# Reshaping a minibinder against a Chitinophagales translational machinery protein

The target was a translational machinery protein from Chitinophagales, or possibly one domain of it. The site in question lay on its helices, a surface mixing hydrophobic, polar and charged side chains.

Target sequence: MKQNDKKQYAGVWLDNHKAIIISSSSTENGDYKILDKVKANEGHSGGSEHSINNAKQSDLLKYFKSISSRLINYDEILIFGPGKSQEQFQNHLLEDAQFKSKQISIDSAEQLTDPQIIAKVRAFFKSRQS

Starting 79-residue minibinder: HHFFFSPPPGETPAERRRRLRRRRRQLIRRLENLVDWFNLMYNYYRSDGDPAKIRRLVERFVERYRELLEELRAVEAAL

Modelled complex:
């Protein structure tokens, strides 16, 4: 069993509407930036309560799958954001066998600007690289 | 993840109790959110009619619930 000695890190800030994925563009200098943004699909309208609830659940699962598909190649993932979205996304990842070996950290966060999100991810992983 | 066994340097007994109580509340919320996630996905998978997904959901729920409950018990014992 041989593995790359240098771990790959990603941060994900998310709420119910969007997710922002941050990672380093270069492993040598640890320069973190936004690599991608994922938006939730919320374009449905009225109907029966049962039909609306199924559509919302399907949209939530599609949103989470879109995020997780971008995270496959990372060894450690920091998930943060306001509300409960970060915990529900963690629950989603725990159901996926591809994520069982990954180290997932979760944190509550207030609404942050893009530079603040990048800074949080950089600080979190810098302390783990030394 | 056994963070409560690695206290901050210089932590007083009162600071330790506050840290452990915060951790207990967080674990309770995580258990509640796990149950909410289970109910949401159970209803979704039941409508989809795929019993294999329901089986996997139940297996993951039981596994994760046991992990969180065990951690909660450890925190309560340390208080």
């Amino acid at each position: 069993m041989k593995q790359n000695d240098k771990k790959q890190y990603a941060g994900v800030w998310l709420d119910n509407h969007k997710a922002i994925i941050i990672s380093s563009s270069s492993t040598e200098n640890g320069d973190y930036k936004i690599l991608d943004k994922v938006k939730a699909n919320e374009g449905h309208s009225g109907g029966s309560e049962h039909s609306i609830n199924n559509a919302k659940q399907s949209d939530l699962l599609k949103y989470f799958k879109s995020i997780s598909s971008r995270l496959i190649n990372y060894d450690e993932i920091l998930i943060f954001g306001p509300g409960k979205s970060q915990e529900q996304f963690q629950n989603h990842l725990l159901e996926d066998a591809q994520f069982k070996s990954k180290q997932i950290s979760i944190d509550s966060a207030e609404q942050l600007t893009d530079p603040q999100i990048i800074a949080k991810v950089r600080a979190f992983f810098k302390s783990r690289q030394s | 993840h056994h963070f409560f066994f690695s206290p901050p340097p210089g932590e007083t007994p009162a600071e330790r109790r506050r840290r452990l109580r915060r951790r207990r509340r967080q674990l309770i919320r995580r258990l509640e959110n796990l149950v909410d996630w289970f109910n949401l996905m159970y209803n979704y998978y039941r409508s989809d009619g795929d019993p294999a997904k329901i089986r996997r959901l139940v297996e993951r729920f039981v596994e994760r619930y046991r992990e969180l409950l065990e951690e909660l018990r450890a925190v309560e014992a340390a208080l």

Every structure and outcome here came from prediction, and none from the bench. A script made each set of replacements in the best binder so far, called the reference. The first reference was the starting design, which could not be placed confidently on the target.

## His1Asn and Arg30Ser

There was reason to expect that His1Asn with Arg30Ser made binding stronger. A defined complex emerged, with Ser30, on the binder's first helix, hydrogen-bonded to the target's Glu87, while Asn1, in the terminal loop, made no lasting contact. A short hydroxyl side chain may have fitted here better than a long arginine, although neither replacement was tested alone. This design became the reference.

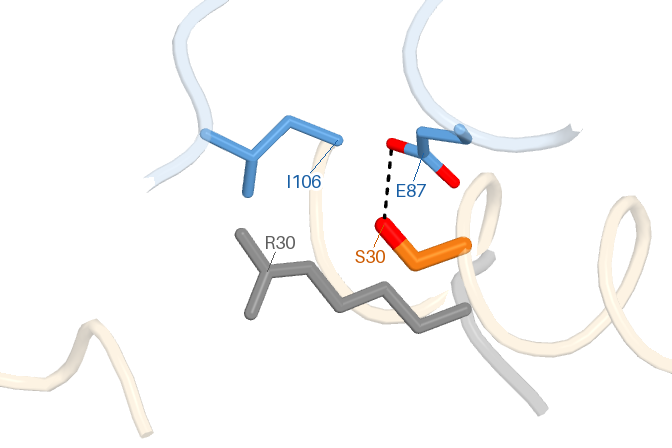
Arg30Ser near the target's Glu87 and Ile106, with the old side chain gray, the new one orange and target residues blue. Only one of the repeated predictions is pictured each time, with dashes for its possible hydrogen bonds; a bond that most other predictions lack is treated as absent in the text.

## Ser30Tyr and Asn33Arg

Carrying Ser30Tyr and Asn33Arg, the binder was predicted to attach far less firmly. In the reference, both residues hydrogen-bonded to the target's Glu87, and Asn33 also lay against its Lys84. The variant had no reliable placement, perhaps because the longer side chains crowded these close polar contacts.

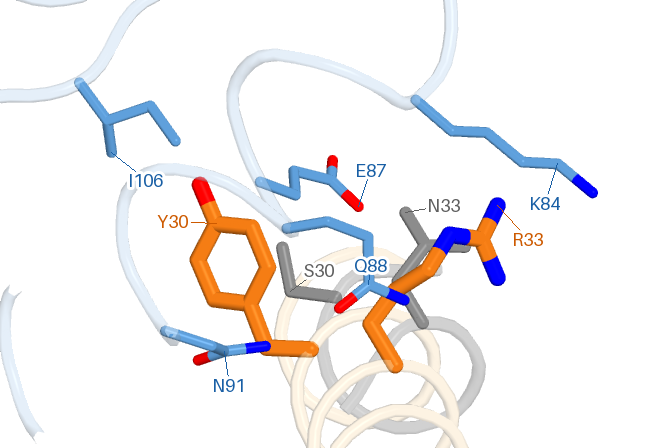
Asn33Arg and Ser30Tyr with the target's Lys84, Glu87, Gln88, Asn91 and Ile106.

## Gln26Asp, Ser30Pro and Leu57Glu

Following Gln26Asp, Ser30Pro and Leu57Glu, the modelled complex was much less stable. No convincing arrangement remained. The binder's Gln26 had made no regular contact, but proline removed the hydroxyl that bonded to the target's Glu87 and could have distorted the first helix. On the second helix, Leu57 had grazed the target's Glu95, which a glutamate might repel.

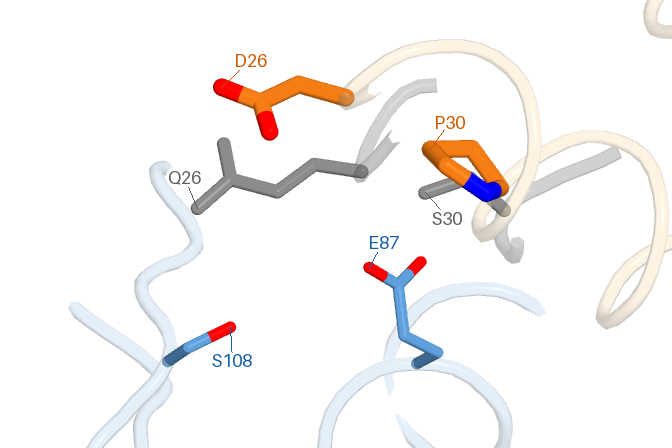
Ser30Pro and Gln26Asp near the target's Glu87 and Ser108.

## Arg29Asn, Trp37Asn and Tyr45Asn

The variant with Arg29Asn, Trp37Asn and Tyr45Asn was predicted to bind far less tightly than the reference. The binder's Trp37 had nestled against the target's Phe64, Gln88, Asn91 and His92, and both it and Tyr45 had hydrogen-bonded to the target's Glu95. Arg29 had only brushed the target's Glu87. Asparagine has neither the surface nor the reach of those aromatic rings, which probably explains why the complex could no longer be modelled with confidence.

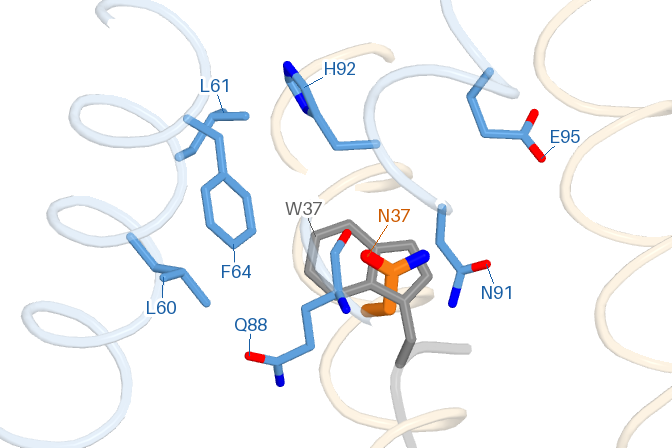
Trp37Asn among the target's Leu60, Leu61, Phe64, Gln88, Asn91, His92 and Glu95.

## Leu40Met and Arg56Thr

Against the reference, the design with Leu40Met and Arg56Thr ranked higher for predicted binding. Met40 rested on the target's Gln57, as leucine had. On the second helix, Thr56 packed against the target's Glu95, which arginine had scarcely reached, so a snug fit may have mattered more there than opposite charge. Both replacements were carried forward.

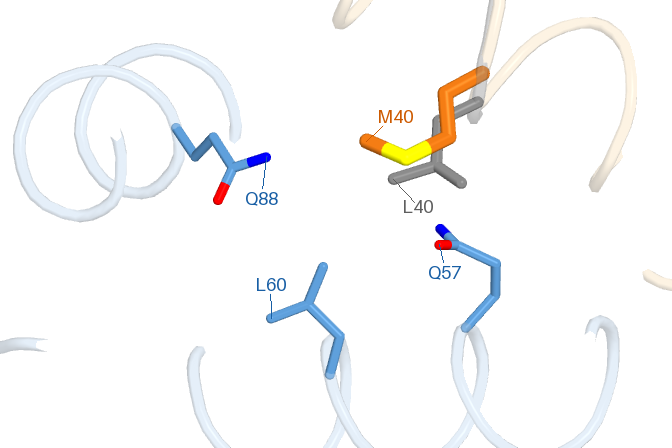
Leu40Met beside the target's Gln57, Leu60 and Gln88.

## Leu34Lys and Arg64Lys

Leu34Lys with Arg64Lys was expected to make binding much weaker. Leu34 had skimmed the target's Asn91 and Leu94, whereas Lys34 packed against that asparagine and hydrogen-bonded to it. Lys64 kept arginine's contact with the target's Leu94. However, the binder's Asn33 lost its bond to the target's Glu87, suggesting that the new interaction came at a neighbor's expense.

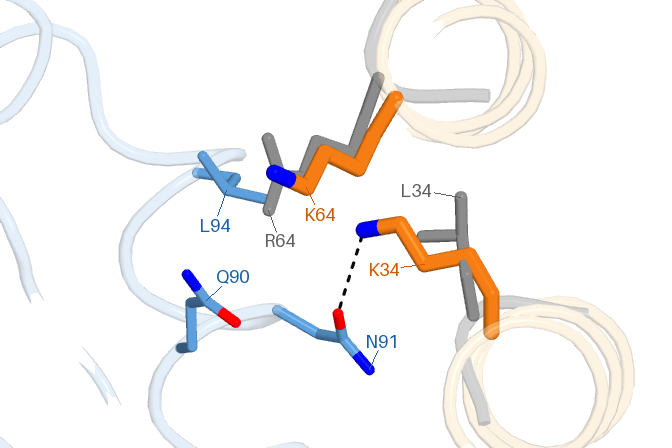
Leu34Lys and Arg64Lys facing the target's Gln90, Asn91 and Leu94.

## Met40Arg and Met41Leu

With Met40Arg and Met41Leu, the binder was computed to attach far less firmly. The methionines had lain against the target's Gln57 and Leu61, respectively, and the variant found no dependable position. A charge in this packed region or a branched side chain replacing a flexible one could have been responsible.

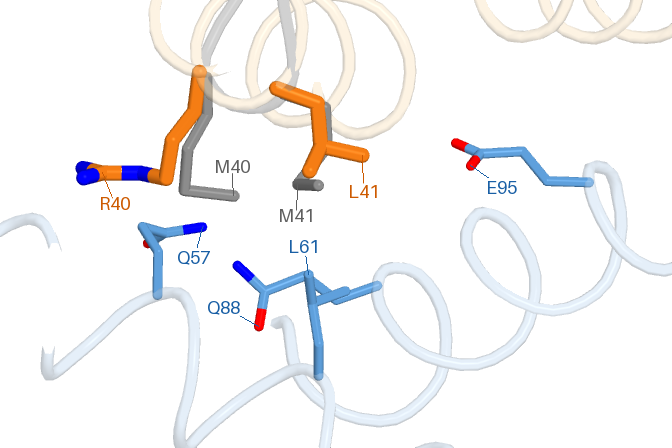
Met41Leu and Met40Arg laid onto the earlier design's pose, with the target's Gln57, Leu61, Gln88 and Glu95.

## Trp37Met and Asp48Tyr

After Trp37Met and Asp48Tyr, the predicted complex was far less stable. Met37 still met the target's Phe64, Gln88, Asn91 and His92, but gave up tryptophan's contact with Leu61 and hydrogen bond to Glu95. Binder position 48 had no persistent contact either way. New packing by the binder's Leu34 on the target's Asn91, and by Met41 on its Glu95, apparently could not make up for the missing indole.

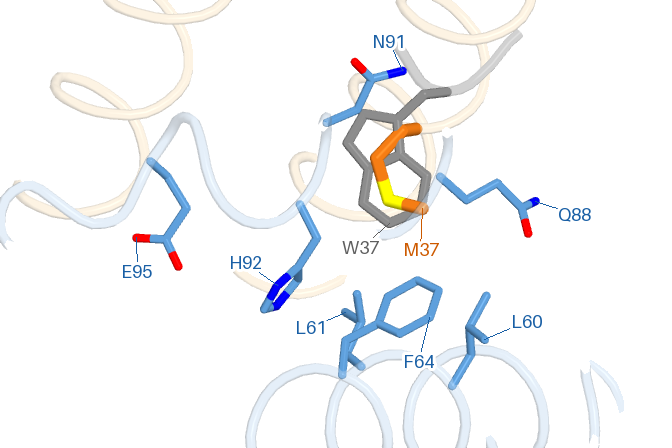
Trp37Met among the target's Leu60, Leu61, Phe64, Gln88, Asn91, His92 and Glu95.

## His2Pro and Thr56Ala

The His2Pro and Thr56Ala variant was predicted to bind less tightly than the reference. Neither histidine nor proline engaged the target consistently from the loop. Ala56 only grazed the target's Glu95, so the loss of threonine's packing was the likelier cause.

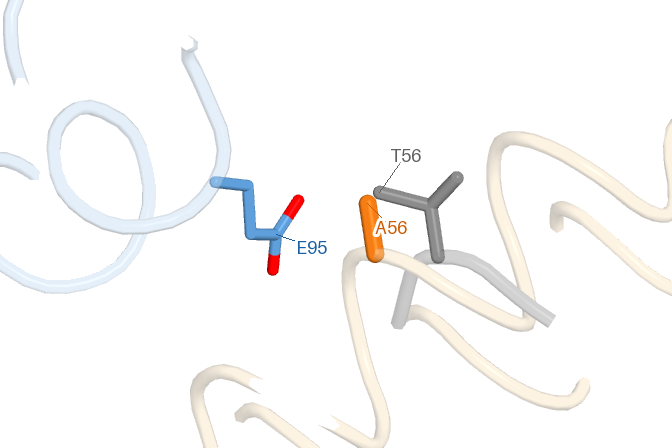
Thr56Ala beside the target's Glu95.

## Asn33His and Tyr44Trp

The design with Asn33His and Tyr44Trp ranked below the reference for predicted binding. His33 kept the contact with the target's Lys84 and the bond to its Glu87, now packing on that glutamate too. Trp44 covered the target's Asn54, Gln57, Ser58 and Leu61, just as tyrosine had. The binder's Phe4 even picked up the target's Asp107 and Phe124, so the contacts did not account for the decline.

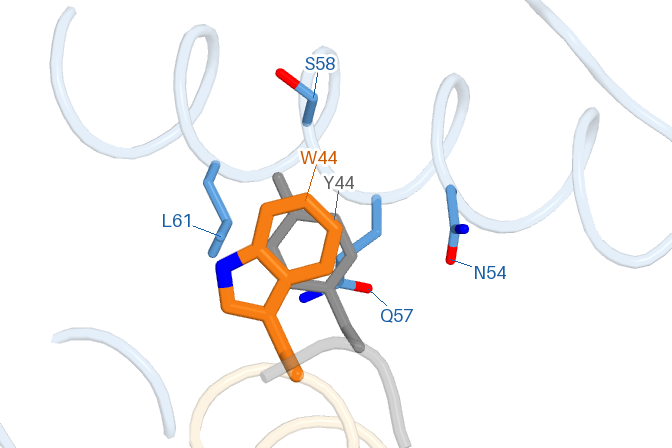
Tyr44Trp against the target's Asn54, Gln57, Ser58 and Leu61.

## Phe4Pro and Arg60Ala

There were computational grounds to expect stronger binding from Phe4Pro with Arg60Ala. Loop position 4 had no stable contact before or after. The binder's Arg60 had packed on the target's Leu94 and bonded to its backbone, but also sat near the target's positively charged Lys100. Ala60 lay against both Leu94 and Glu95 of the target, and relief of repulsion plausibly outweighed the lost bond. This design became the reference.

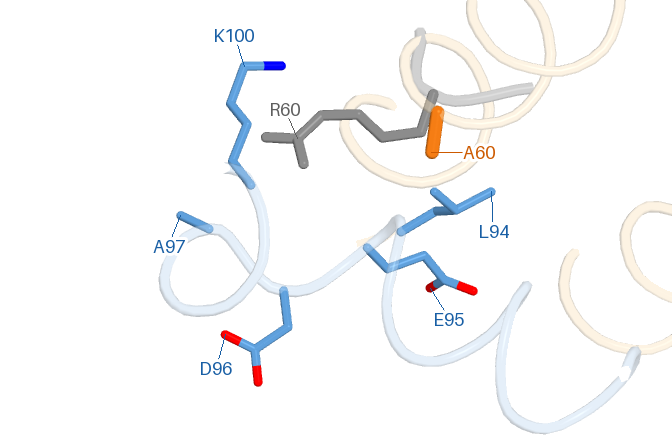
Arg60Ala near the target's Leu94, Glu95, Asp96, Ala97 and Lys100.

## Tyr44Thr and Asp48His

Bearing Tyr44Thr and Asp48His, the binder was predicted to hold on far less firmly. Thr44 made only glancing contact with the target's Gln57 and Leu61, and His48, like aspartate, made none that lasted. The binder's Tyr45 gained packing on the target's Glu95, but Trp37 lost the target's Leu61 and Gln88. Threonine was probably too short to support this end of the interface.

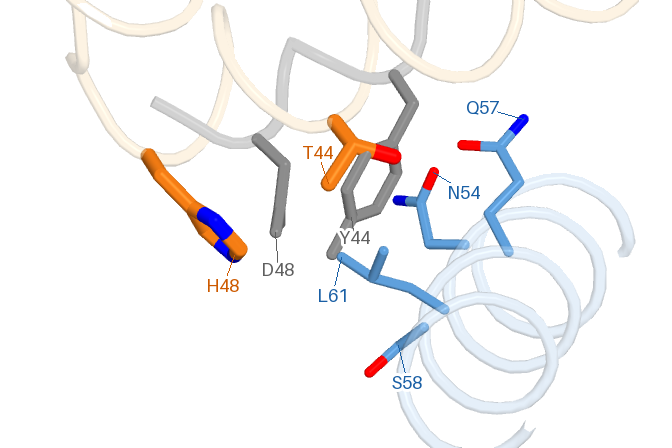
Tyr44Thr and Asp48His with the target's Asn54, Gln57, Ser58 and Leu61.

## Trp37Phe and Leu57Gly

Following Trp37Phe and Leu57Gly, the computed complex was much less stable. Phe37 retained the target's Phe64, Gln88, Asn91 and His92, but lost Leu60, Leu61 and the bond to Glu95. Gly57 hardly touched that glutamate, where leucine had packed, and may have loosened the second helix. Although the binder's Met40 reached the target's Leu60, Tyr44 left its Asn54 and Tyr45 stopped bonding to its Glu95. An aromatic ring without a hydrogen-bond donor seemed insufficient, though glycine may have shared the blame.

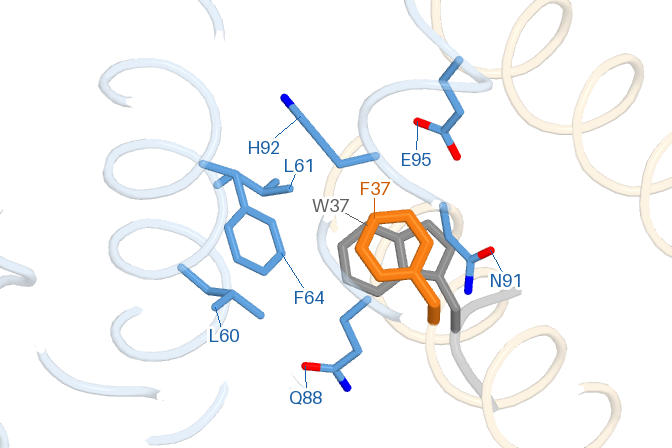
Trp37Phe among the target's Leu60, Leu61, Phe64, Gln88, Asn91, His92 and Glu95.

## Met40His and Tyr44Asn

The Met40His and Tyr44Asn variant was expected to bind far less tightly than the reference. Met40 had by then only brushed the target's Gln57, while Tyr44 spanned the patch from its Asn54 to Leu61. With more polar residues at both positions the placement became uncertain, presumably because too little nonpolar surface remained.

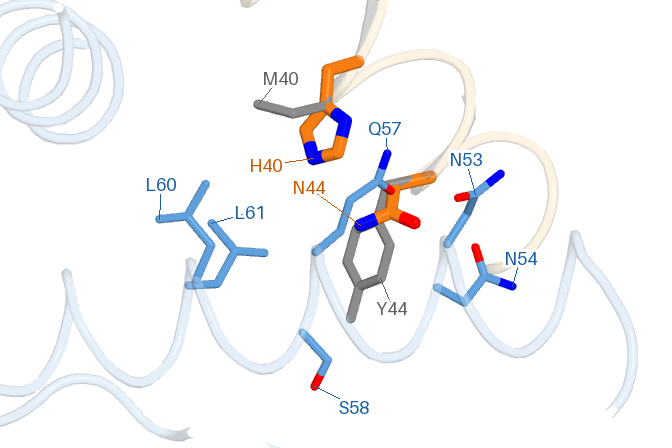
Tyr44Asn and Met40His laid onto the earlier design's pose, with the target's Asn53, Asn54, Gln57, Ser58, Leu60 and Leu61.

## Tyr45Glu and Arg64Phe

The design with Tyr45Glu and Arg64Phe ranked far below the reference for predicted binding. It yielded no trustworthy complex. Glu45 put a negative charge where tyrosine had hydrogen-bonded to the target's Glu95, a likely source of repulsion. Phe64 replaced the binder's arginine lying on the target's Leu94, and its contribution could not be separated.

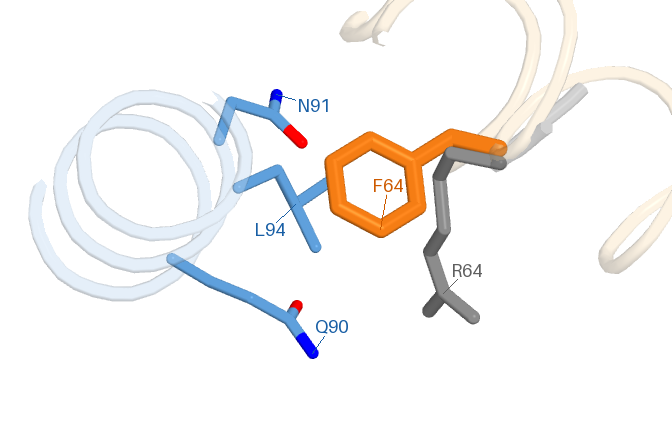
Arg64Phe laid onto the earlier design's pose, with the target's Gln90, Asn91 and Leu94.

## Tyr44Leu, Phe61Ser and Val62Ala

Together, Tyr44Leu, Phe61Ser and Val62Ala were expected to strengthen binding. Leu44 kept the target's Ser58 and Leu61 while giving up Asn54 and Gln57. The binder's Met40 gained the target's Leu60, and Trp37 lost its Leu61. Binder positions 61 and 62, on the second helix, had no sustained contact before or after. Leucine evidently offered enough hydrophobic bulk, but the contacts left the gain itself unexplained. All three replacements were kept.

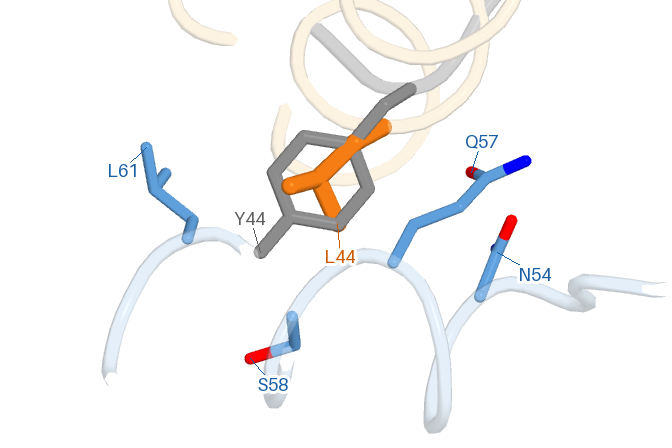
Tyr44Leu against the target's Asn54, Gln57, Ser58 and Leu61.

## What the predictions favored

That last design was the best overall, with a confidently modelled interface and far better predicted binding than the start. It carried His1Asn, Phe4Pro, Arg30Ser, Leu40Met, Tyr44Leu, Arg56Thr, Arg60Ala, Phe61Ser and Val62Ala.

Final sequence: NHFPFSPPPGETPAERRRRLRRRRRQLIRSLENLVDWFNMMYNLYRSDGDPAKIRTLVEASAERYRELLEELRAVEAAL

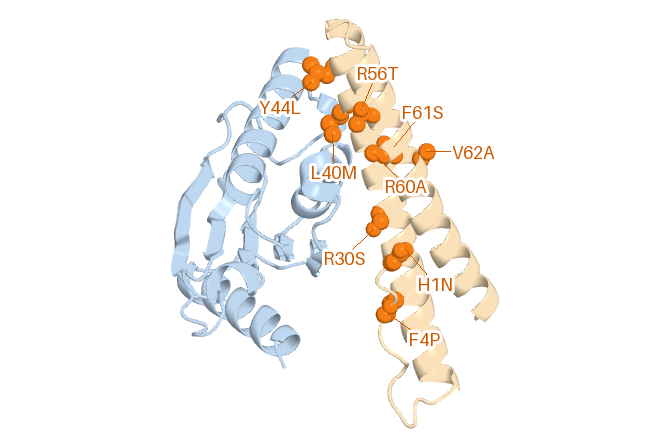
The final complex, with the target pale blue, the binder pale orange and side chains that differ from the start as orange spheres.

Because replacements always came in groups, preferences at single positions remained inferences. The predictions favored tryptophan at binder position 37, packing on the target's Leu60, Phe64, Gln88, Asn91 and His92 while hydrogen-bonding to Glu95. Toward one end of the first helix, they favored small polar residues, Ser30 and Asn33, for the target's Glu87, with the untested Asp36 forming a salt bridge to its Lys84. Toward the other, they favored the nonpolar Met40, Met41 and Leu44 over the target's Gln57, Ser58, Leu60 and Leu61, and Tyr45 as another donor to its Glu95.

On the second helix, the preferred residues were the uncharged Thr56, Leu57 and Ala60 around the target's Glu95, with Ala60 and Arg64 on its Leu94. The patterns to avoid were replacing Trp37, putting bulk or proline at binder position 30, using polar residues at 40 or short polar ones at 44, and placing acids near the target's Glu95 or a positive charge near its Lys100.